Biochemist: The target is the UPF0102 protein Amet_2739 from Eubacteriales, with this sequence: MSKSLGELGERIIGQYLEKKGYRLIETNYRTKLGEIDIIAYKGTIIAFVEVKTRRSQSYGMPCEAVNWQKQQRLHRVASHYIARKGLINYDFRFDVAEVIIGKEKKIHYINNAF

The starting minibinder is: MDESIEESIEAVLERLAEKGLINEKQYEIAKSILYRFRNSPTRKERRRNGRLFFYLIEILAEQ

A model of the two together, with the target as the first chain:
């Protein structure tokens, strides 16, 4: 029953992506180098999604960008996935999804964020 | 990077595949990402595809 806020956010974004026509390939893809929250597929696009979840939209804290060091780590983990799964002729996209959980759930999804 | 340097990279990949140092699937993955790098429409996408290519080569070199 009890789930972390992060796990709830990832589930919400997973459902959001499925409603947009994506198929979820992986959740919490982990390597020694780091992890990718969601990997999803639609047509020729493979999206590597970073999910950020917070409890309140009230007042002034914008979603933090994924910092440069984390961007490089995620690109490296993605390359490992690409090589391991033999992914040829796809467009690889790196997205950021923010889930704000308060009175209502709000999703802010940024395609091609980095 | 001029076109002759990019042609050299592709020739190296082909030679590695011919020598069996990378398999055909690995060669095709590398070629596909190199193509995306060359044809990236923005600087952001070019940087991303370049990093993906670099990390892929690093992974292949460790096998």
């Amino acid at each position: 029953m009890s789930k972390s806020l992060g796990e709830l956010g990832e589930r919400i974004i997973g459902q959001y992506l499925e409603k947009k026509g994506y198929r979820l390939i992986e959740t919490n893809y982990r390597t020694k180098l780091g992890e990718i929250d969601i990997i999803a597929y639609k047509g020729t696009i493979i999206a590597f999604v970073e999910v950020k979840t917070r409890r309140s939209q009230s007042y002034g804290m914008p979603c933090e960008a994924v910092n440069w060091q984390k961007q490089q780590r995620l690109h490296r983990v993605a390359s490992h996935y690409i090589a391991r799964k033999g992914l040829i002729n796809y467009d690889f996209r790196f997205d950021v999804a923010e889930v704000i959980i308060g009175k209502e759930k709000k999703i802010h999804y940024i395609n091609n964020a980095f | 990077m001029d076109e002759s340097i990019e042609e050299s990279i592709e020739a190296v990949l082909e030679r590695l595949a011919e020598k069996g140092l990378i398999n055909e699937k690995q060669y095709e993955i590398a070629k596909s990402i190199l193509y995306r790098f060359r044809n990236s429409p923005t600087r952001k996408e070019r940087r991303r595809n370049g990093r993906l290519f670099f990390y892929l080569i690093e992974i292949l070199a460790e096998q």

All structures and outcomes here are computed predictions, with no experiment to confirm them.

Is the binder mutant p.Arg48Lys predicted to bind better than its parent, worse, or the same?

Structural biologist: About the same, so the parent stays. Like arginine, lysine lies against target His75 and Phe94 and hydrogen-bonds to the Phe92 backbone. It gives up the bonds to target Asn112 and Phe114, which suggests they are dispensable, although binder Ile33 also gains contact with target Phe92.

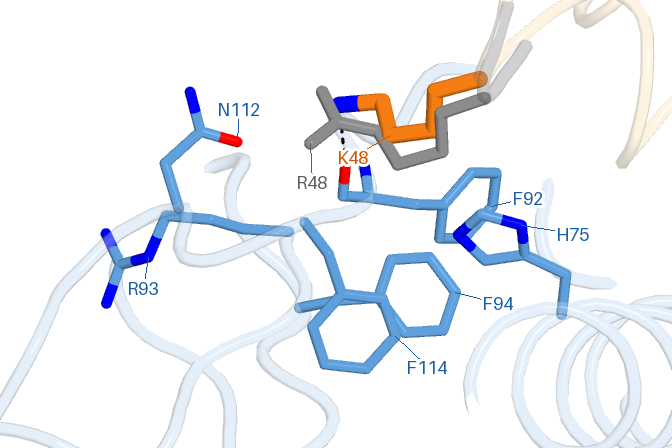
Binder p.Arg48Lys, old side chain gray and new orange, with target residues including His75, Phe92 and Phe94 in blue. Each close-up shows one of several predicted models, with close polar atoms joined by dashes; the discussion ignores those that don't recur across predictions.

Biochemist: True or false: p.Arg48Pro with p.Glu58Met would favor predicted binding.

Structural biologist: False; it is predicted to disfavor binding strongly. No reliable pose emerges, so the new contacts are unknown. Proline removes the Arg48 side chain and may distort the binder's third helix, while methionine cannot keep Glu58's salt bridge to target Arg76. Either could be responsible.

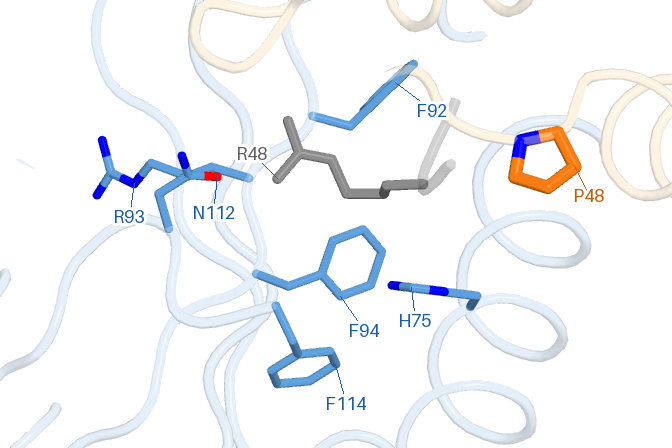
Binder p.Arg48Pro, overlaid on the parent's pose, with target His75, Phe92 and Phe94.

Biochemist: Does predicted binding rise after p.Tyr55Asp?

Structural biologist: No, it falls sharply. Tyr55, in the third helix, rests on target His75 and Arg76. Aspartate forms a salt bridge with Arg76 but leaves His75. Partly burying a carboxylate may cost more in lost hydration than the ion pair repays.

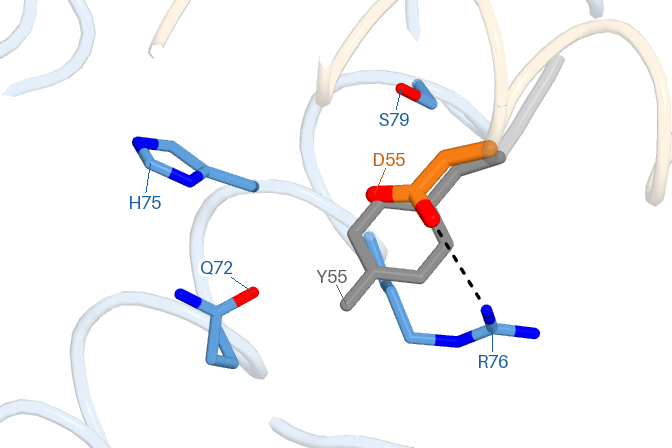
Binder p.Tyr55Asp beside target Gln72, His75, Arg76 and Ser79.

Biochemist: Is p.Ile59Gln better, worse, or the same in modelled binding?

Structural biologist: Much the same, and it is not kept. Isoleucine sits against Ser79 and His80 on the target helix. Glutamine still meets His80 and hydrogen-bonds to the Ser79 backbone, so this spot seems to accept a neutral polar side chain too.

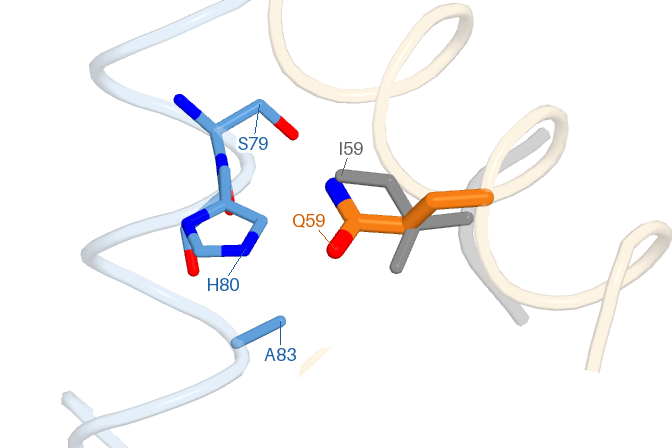
Binder p.Ile59Gln beside target Ser79, His80 and Ala83.

Biochemist: True or false: p.Leu52Phe with p.Tyr55Asn is expected to favor binding.

Structural biologist: False; predicted binding is far worse. Leu52 nestles among target His75, Phe92 and Phe94, and phenylalanine extends that packing to Ala78, Ser79 and Ile82. Binder Asn55 loses target His75 but hydrogen-bonds to Ser79. The larger ring may crowd the site despite touching more, though this pair cannot separate the causes.

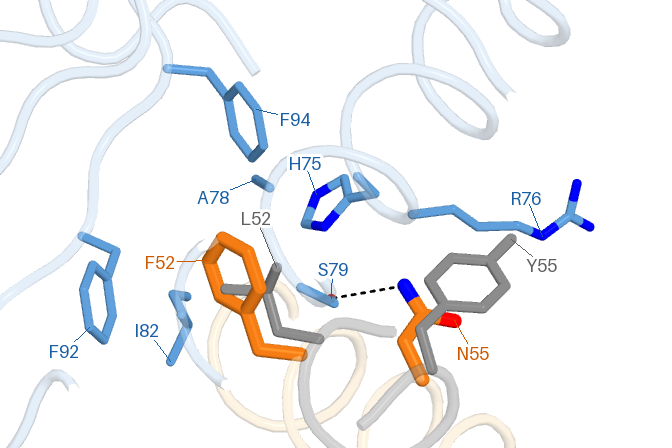
Binder p.Leu52Phe and p.Tyr55Asn with target His75, Arg76, Ser79, Phe92 and Phe94.

Biochemist: Determine whether computed binding rises after p.Leu52Tyr with p.Tyr55Phe.

Structural biologist: No, it falls steeply, and the pose is too uncertain to read contacts from. Binder position 55 loses only a hydroxyl, while position 52 again trades leucine for an aromatic ring. That points toward a size limit at 52, without isolating it.

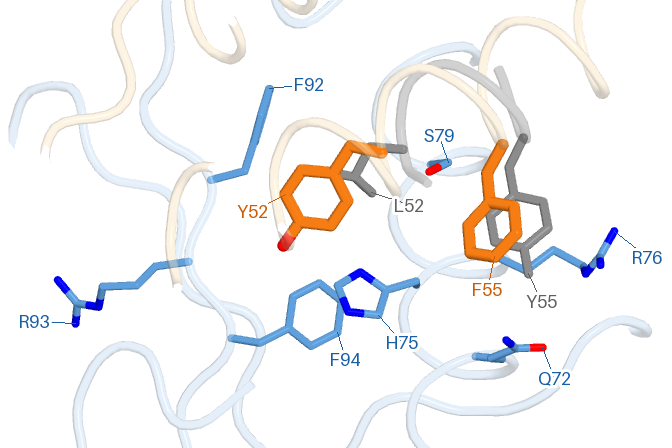
Binder p.Leu52Tyr and p.Tyr55Phe with target His75, Arg76, Phe92 and Phe94.

Biochemist: How does p.Asn49Tyr compare with the parent in predicted binding?

Structural biologist: Better, and it becomes the parent. Asn49, in the third helix, has no stable contact with the target. Tyrosine reaches target Phe92, packing against it and hydrogen-bonding to its backbone. A ring tipped with a hydroxyl plausibly suits a strand offering both nonpolar surface and available backbone groups.

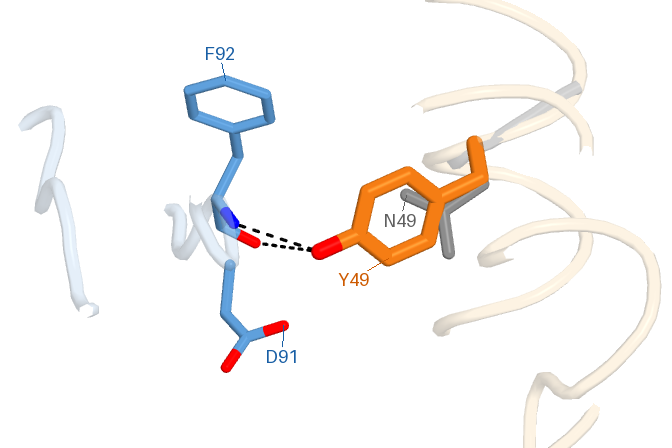
Binder p.Asn49Tyr beside target Asp91 and Phe92.

Biochemist: True or false: adding p.Leu56Val and p.Leu60Tyr would favor modelled binding.

Structural biologist: True, and both join Tyr49 in the parent. Leu56 only grazes target Ser79 and Ala83, whereas valine settles against Ser79 and Ile82. Binder position 60, previously unengaged, now covers target Ala83 and hydrogen-bonds to its backbone. The third helix seems to fit more closely, although the second loses some contact with target Gly86 and Ile88. Neither replacement can take the credit alone.

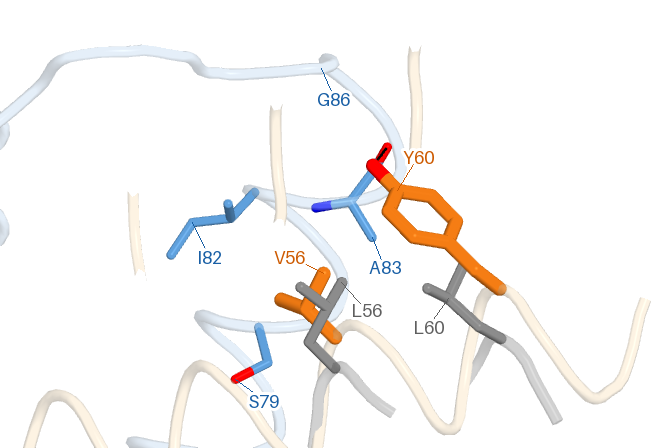
Binder p.Leu56Val and p.Leu60Tyr with target Ser79, Ile82, Ala83 and Gly86.

Biochemist: Does predicted binding rise after p.Lys44Gln with p.Tyr55Asn?

Structural biologist: No, it stays about flat, and neither is kept. Binder position 44 moves its hydrogen bond from the backbone of target Asn112 to that of Ala113. Binder Asn55 gives up target Gln72 and His75, but stays against Arg76 and hydrogen-bonds to Ser79, which may compensate.

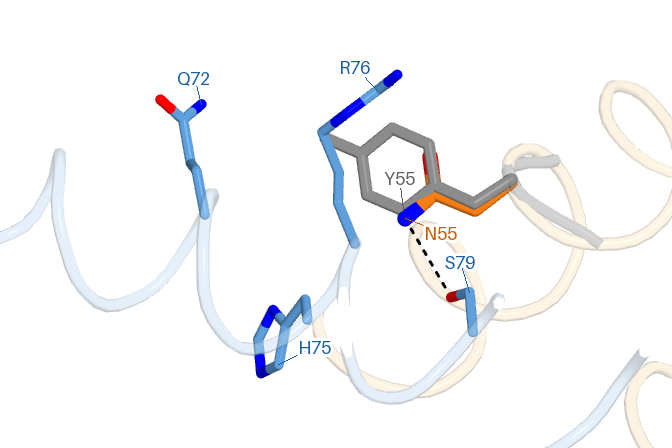
Binder p.Tyr55Asn beside target Gln72, His75, Arg76 and Ser79.

Biochemist: Is p.Lys44Gln alone predicted to be better, worse, or the same?

Structural biologist: About the same. The hydrogen bond again shifts to target Ala113, and either side chain leans on Phe114 at the target's C-terminus. A positive charge appears unnecessary here.

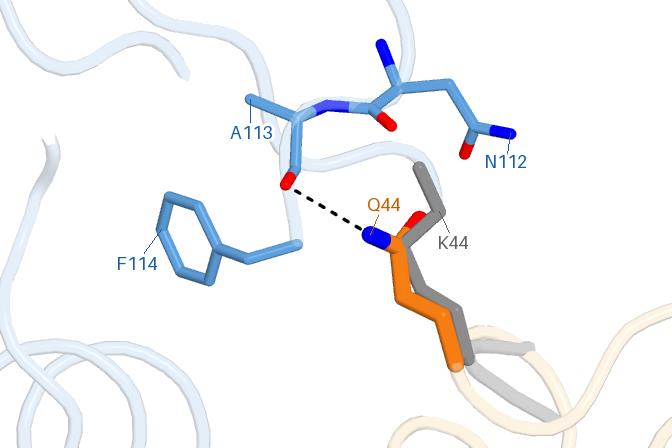
Binder p.Lys44Gln beside target Asn112, Ala113 and Phe114.

Biochemist: True or false: p.Ile29Val would favor computed binding.

Structural biologist: False; the prediction is essentially unaffected. In the binder's second helix, valine keeps isoleucine's contact with target Gly86 and adds Ile88, while binder Ser32 shifts its packing from target Asn89 to Ile88. Contacts along this loop rearrange without evident gain.

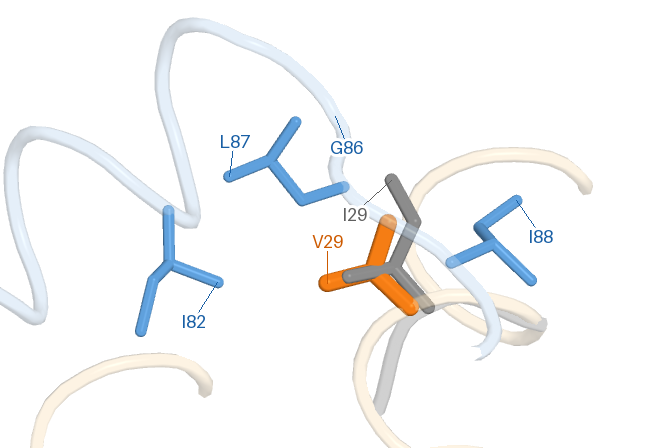
Binder p.Ile29Val beside target Ile82, Gly86, Leu87 and Ile88.

Biochemist: Determine whether predicted binding rises after p.Tyr55Asn alone.

Structural biologist: No, it stays roughly level. Asparagine trades tyrosine's contacts with target Gln72 and His75 for hydrogen bonds to Arg76 and Ser79. This parent evidently manages without the ring, which casts more suspicion on p.Leu52Phe in the earlier pair, though that had a different parent.

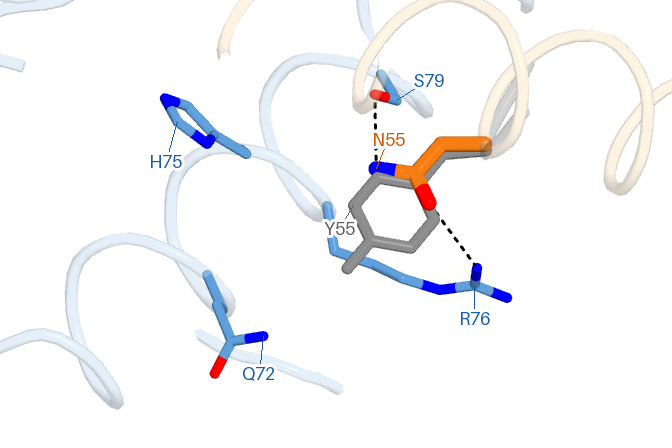
Binder p.Tyr55Asn with target Gln72, His75, Arg76 and Ser79.

Biochemist: Is p.Ser32Arg better, worse, or the same for modelled binding?

Structural biologist: Worse. Serine, in the second helix, tucks against target Asn89 and bonds to its backbone. Arginine still bonds to Asn89 and lies on Ile88, but binder Arg36 loses its hold on target Asn89 and its packing on Tyr90. The longer side chain seems to disturb its neighbor.

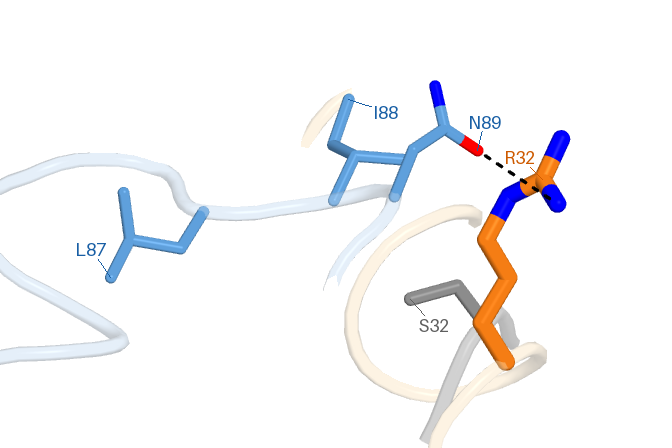
Binder p.Ser32Arg beside target Leu87, Ile88 and Asn89.

Biochemist: True or false: p.Arg48Gln is expected to favor binding.

Structural biologist: False; it is expected to weaken it. Glutamine retains the bond to the target Phe92 backbone and the contact with Phe94, but loses His75, Asn112 and Phe114. Since lysine is tolerated in the starting design, a long, positively charged side chain reaching target His75 may be what matters.

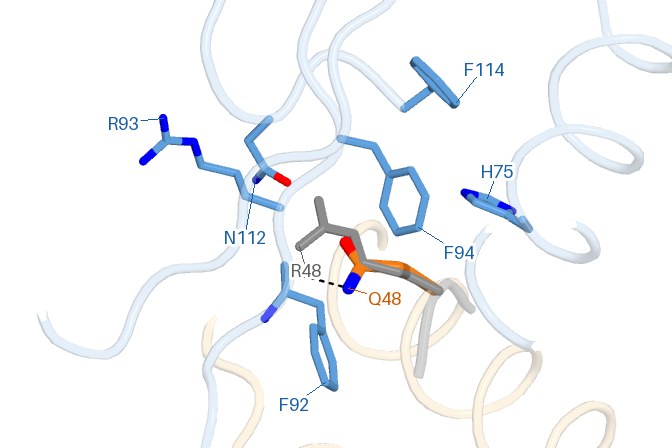
Binder p.Arg48Gln with target His75, Phe92, Phe94, Asn112 and Phe114.

Biochemist: Does computed binding rise after p.Tyr55Glu with p.Tyr60Arg?

Structural biologist: No, it drops a long way. Glutamate forms a salt bridge with target Arg76 but loses Gln72 and His75, and binder Arg60 abandons tyrosine's grip on target Ala83. Both may contribute. As with aspartate, an acid at 55 accompanies a large loss despite pairing its charge.

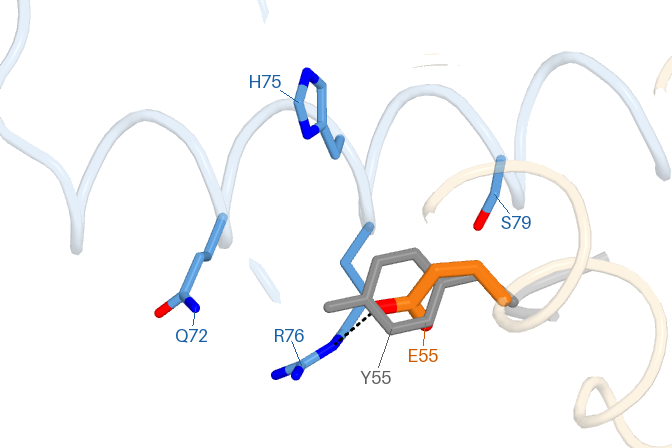
Binder p.Tyr55Glu beside target Gln72, His75, Arg76 and Ser79.

Biochemist: Is p.Ile29Arg predicted to bind better, worse, or the same?

Structural biologist: Worse. Where isoleucine simply touches target Gly86, arginine adds a bond to its backbone and contact with Ile88. However, binder Tyr60 loses its hydrogen bond to target Ala83, and binder Ser32 its packing against target Asn89. Those losses may outweigh the local gain.

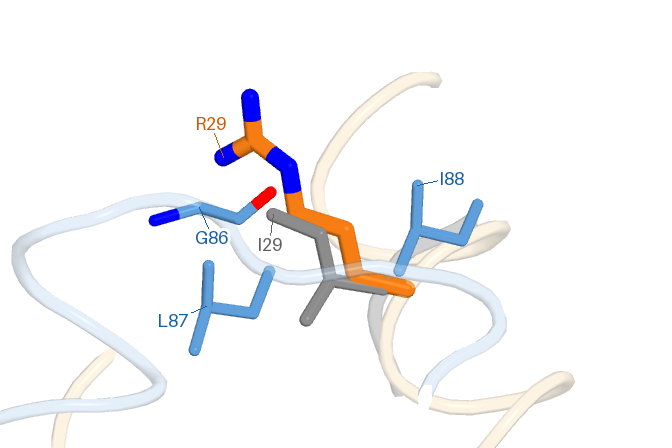
Binder p.Ile29Arg beside target Gly86, Leu87 and Ile88.

Biochemist: True or false: p.Glu28Ala with p.Pro41Lys would favor predicted binding.

Structural biologist: False; the prediction hardly moves. Binder position 28 only brushes target Ile88 with either side chain, and position 41, in a loop, makes no lasting contact before or after. Both appear peripheral.

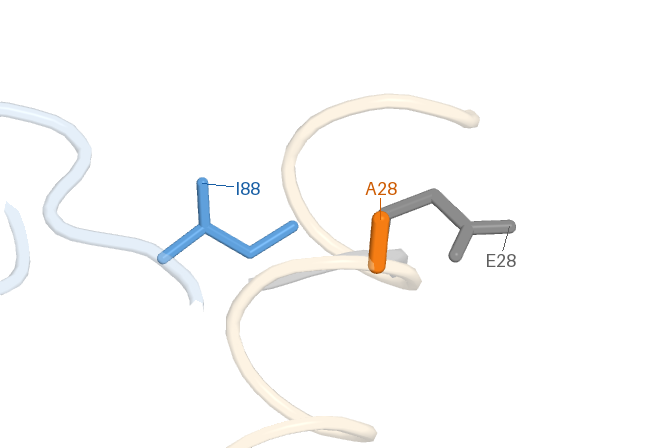
Binder p.Glu28Ala beside target Ile88.

Biochemist: Determine whether modelled binding rises after p.Arg51Ser.

Structural biologist: No, it stays about flat. Arg51, in the third helix, lies along target Gln72 and His75. Serine loses Gln72 but preserves the packing and hydrogen bond with His75, which seems sufficient.

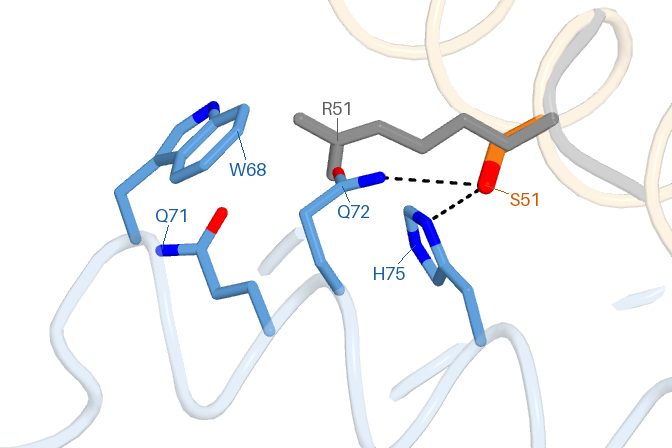
Binder p.Arg51Ser beside target Trp68, Gln71, Gln72 and His75.

Biochemist: Which design comes out best overall?

Structural biologist: The one carrying p.Asn49Tyr, p.Leu56Val and p.Leu60Tyr. It is predicted to bind far better than the start, with a confidently modelled interface. Its sequence is: MDESIEESIEAVLERLAEKGLINEKQYEIAKSILYRFRNSPTRKERRRYGRLFFYVIEIYAEQ

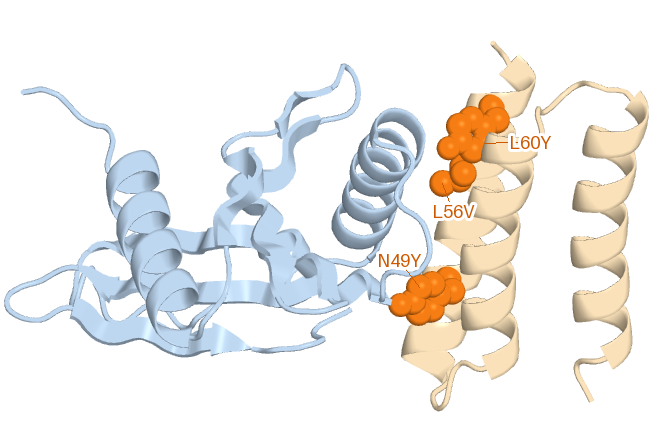
The whole final complex, target pale blue and binder pale orange, with binder Tyr49, Val56 and Tyr60 as orange spheres.

Biochemist: What does this target want from a binder?

Structural biologist: The predictions favor a helix laid against the target's helix from Gln72 to Ala83 and its strand at Phe92 and Phe94. At the center, they favor a long, positive side chain at binder position 48 and leucine at 52. The gains come from extending that patch: tyrosine at 49, and valine at 56 together with tyrosine at 60, each tyrosine combining packing with a hydrogen bond to target backbone.

Binder position 55 accepts tyrosine or neutral asparagine, and 44, 51 and 59 tolerate the polar alternatives tried. In the second helix, serine at 32 and isoleucine or valine at 29 suit the target loop, beside binder Arg36 and its salt bridge to target Asp91.

The predictions argue against arginine at binder positions 29 or 32, glutamine at 48 and aspartate at 55. Aromatic rings at 52, proline at 48, methionine at 58, glutamate at 55 and arginine at 60 are also suspect, though seen only in paired replacements. A new contact is no guarantee of better predicted binding, especially when it comes at the expense of those already in place.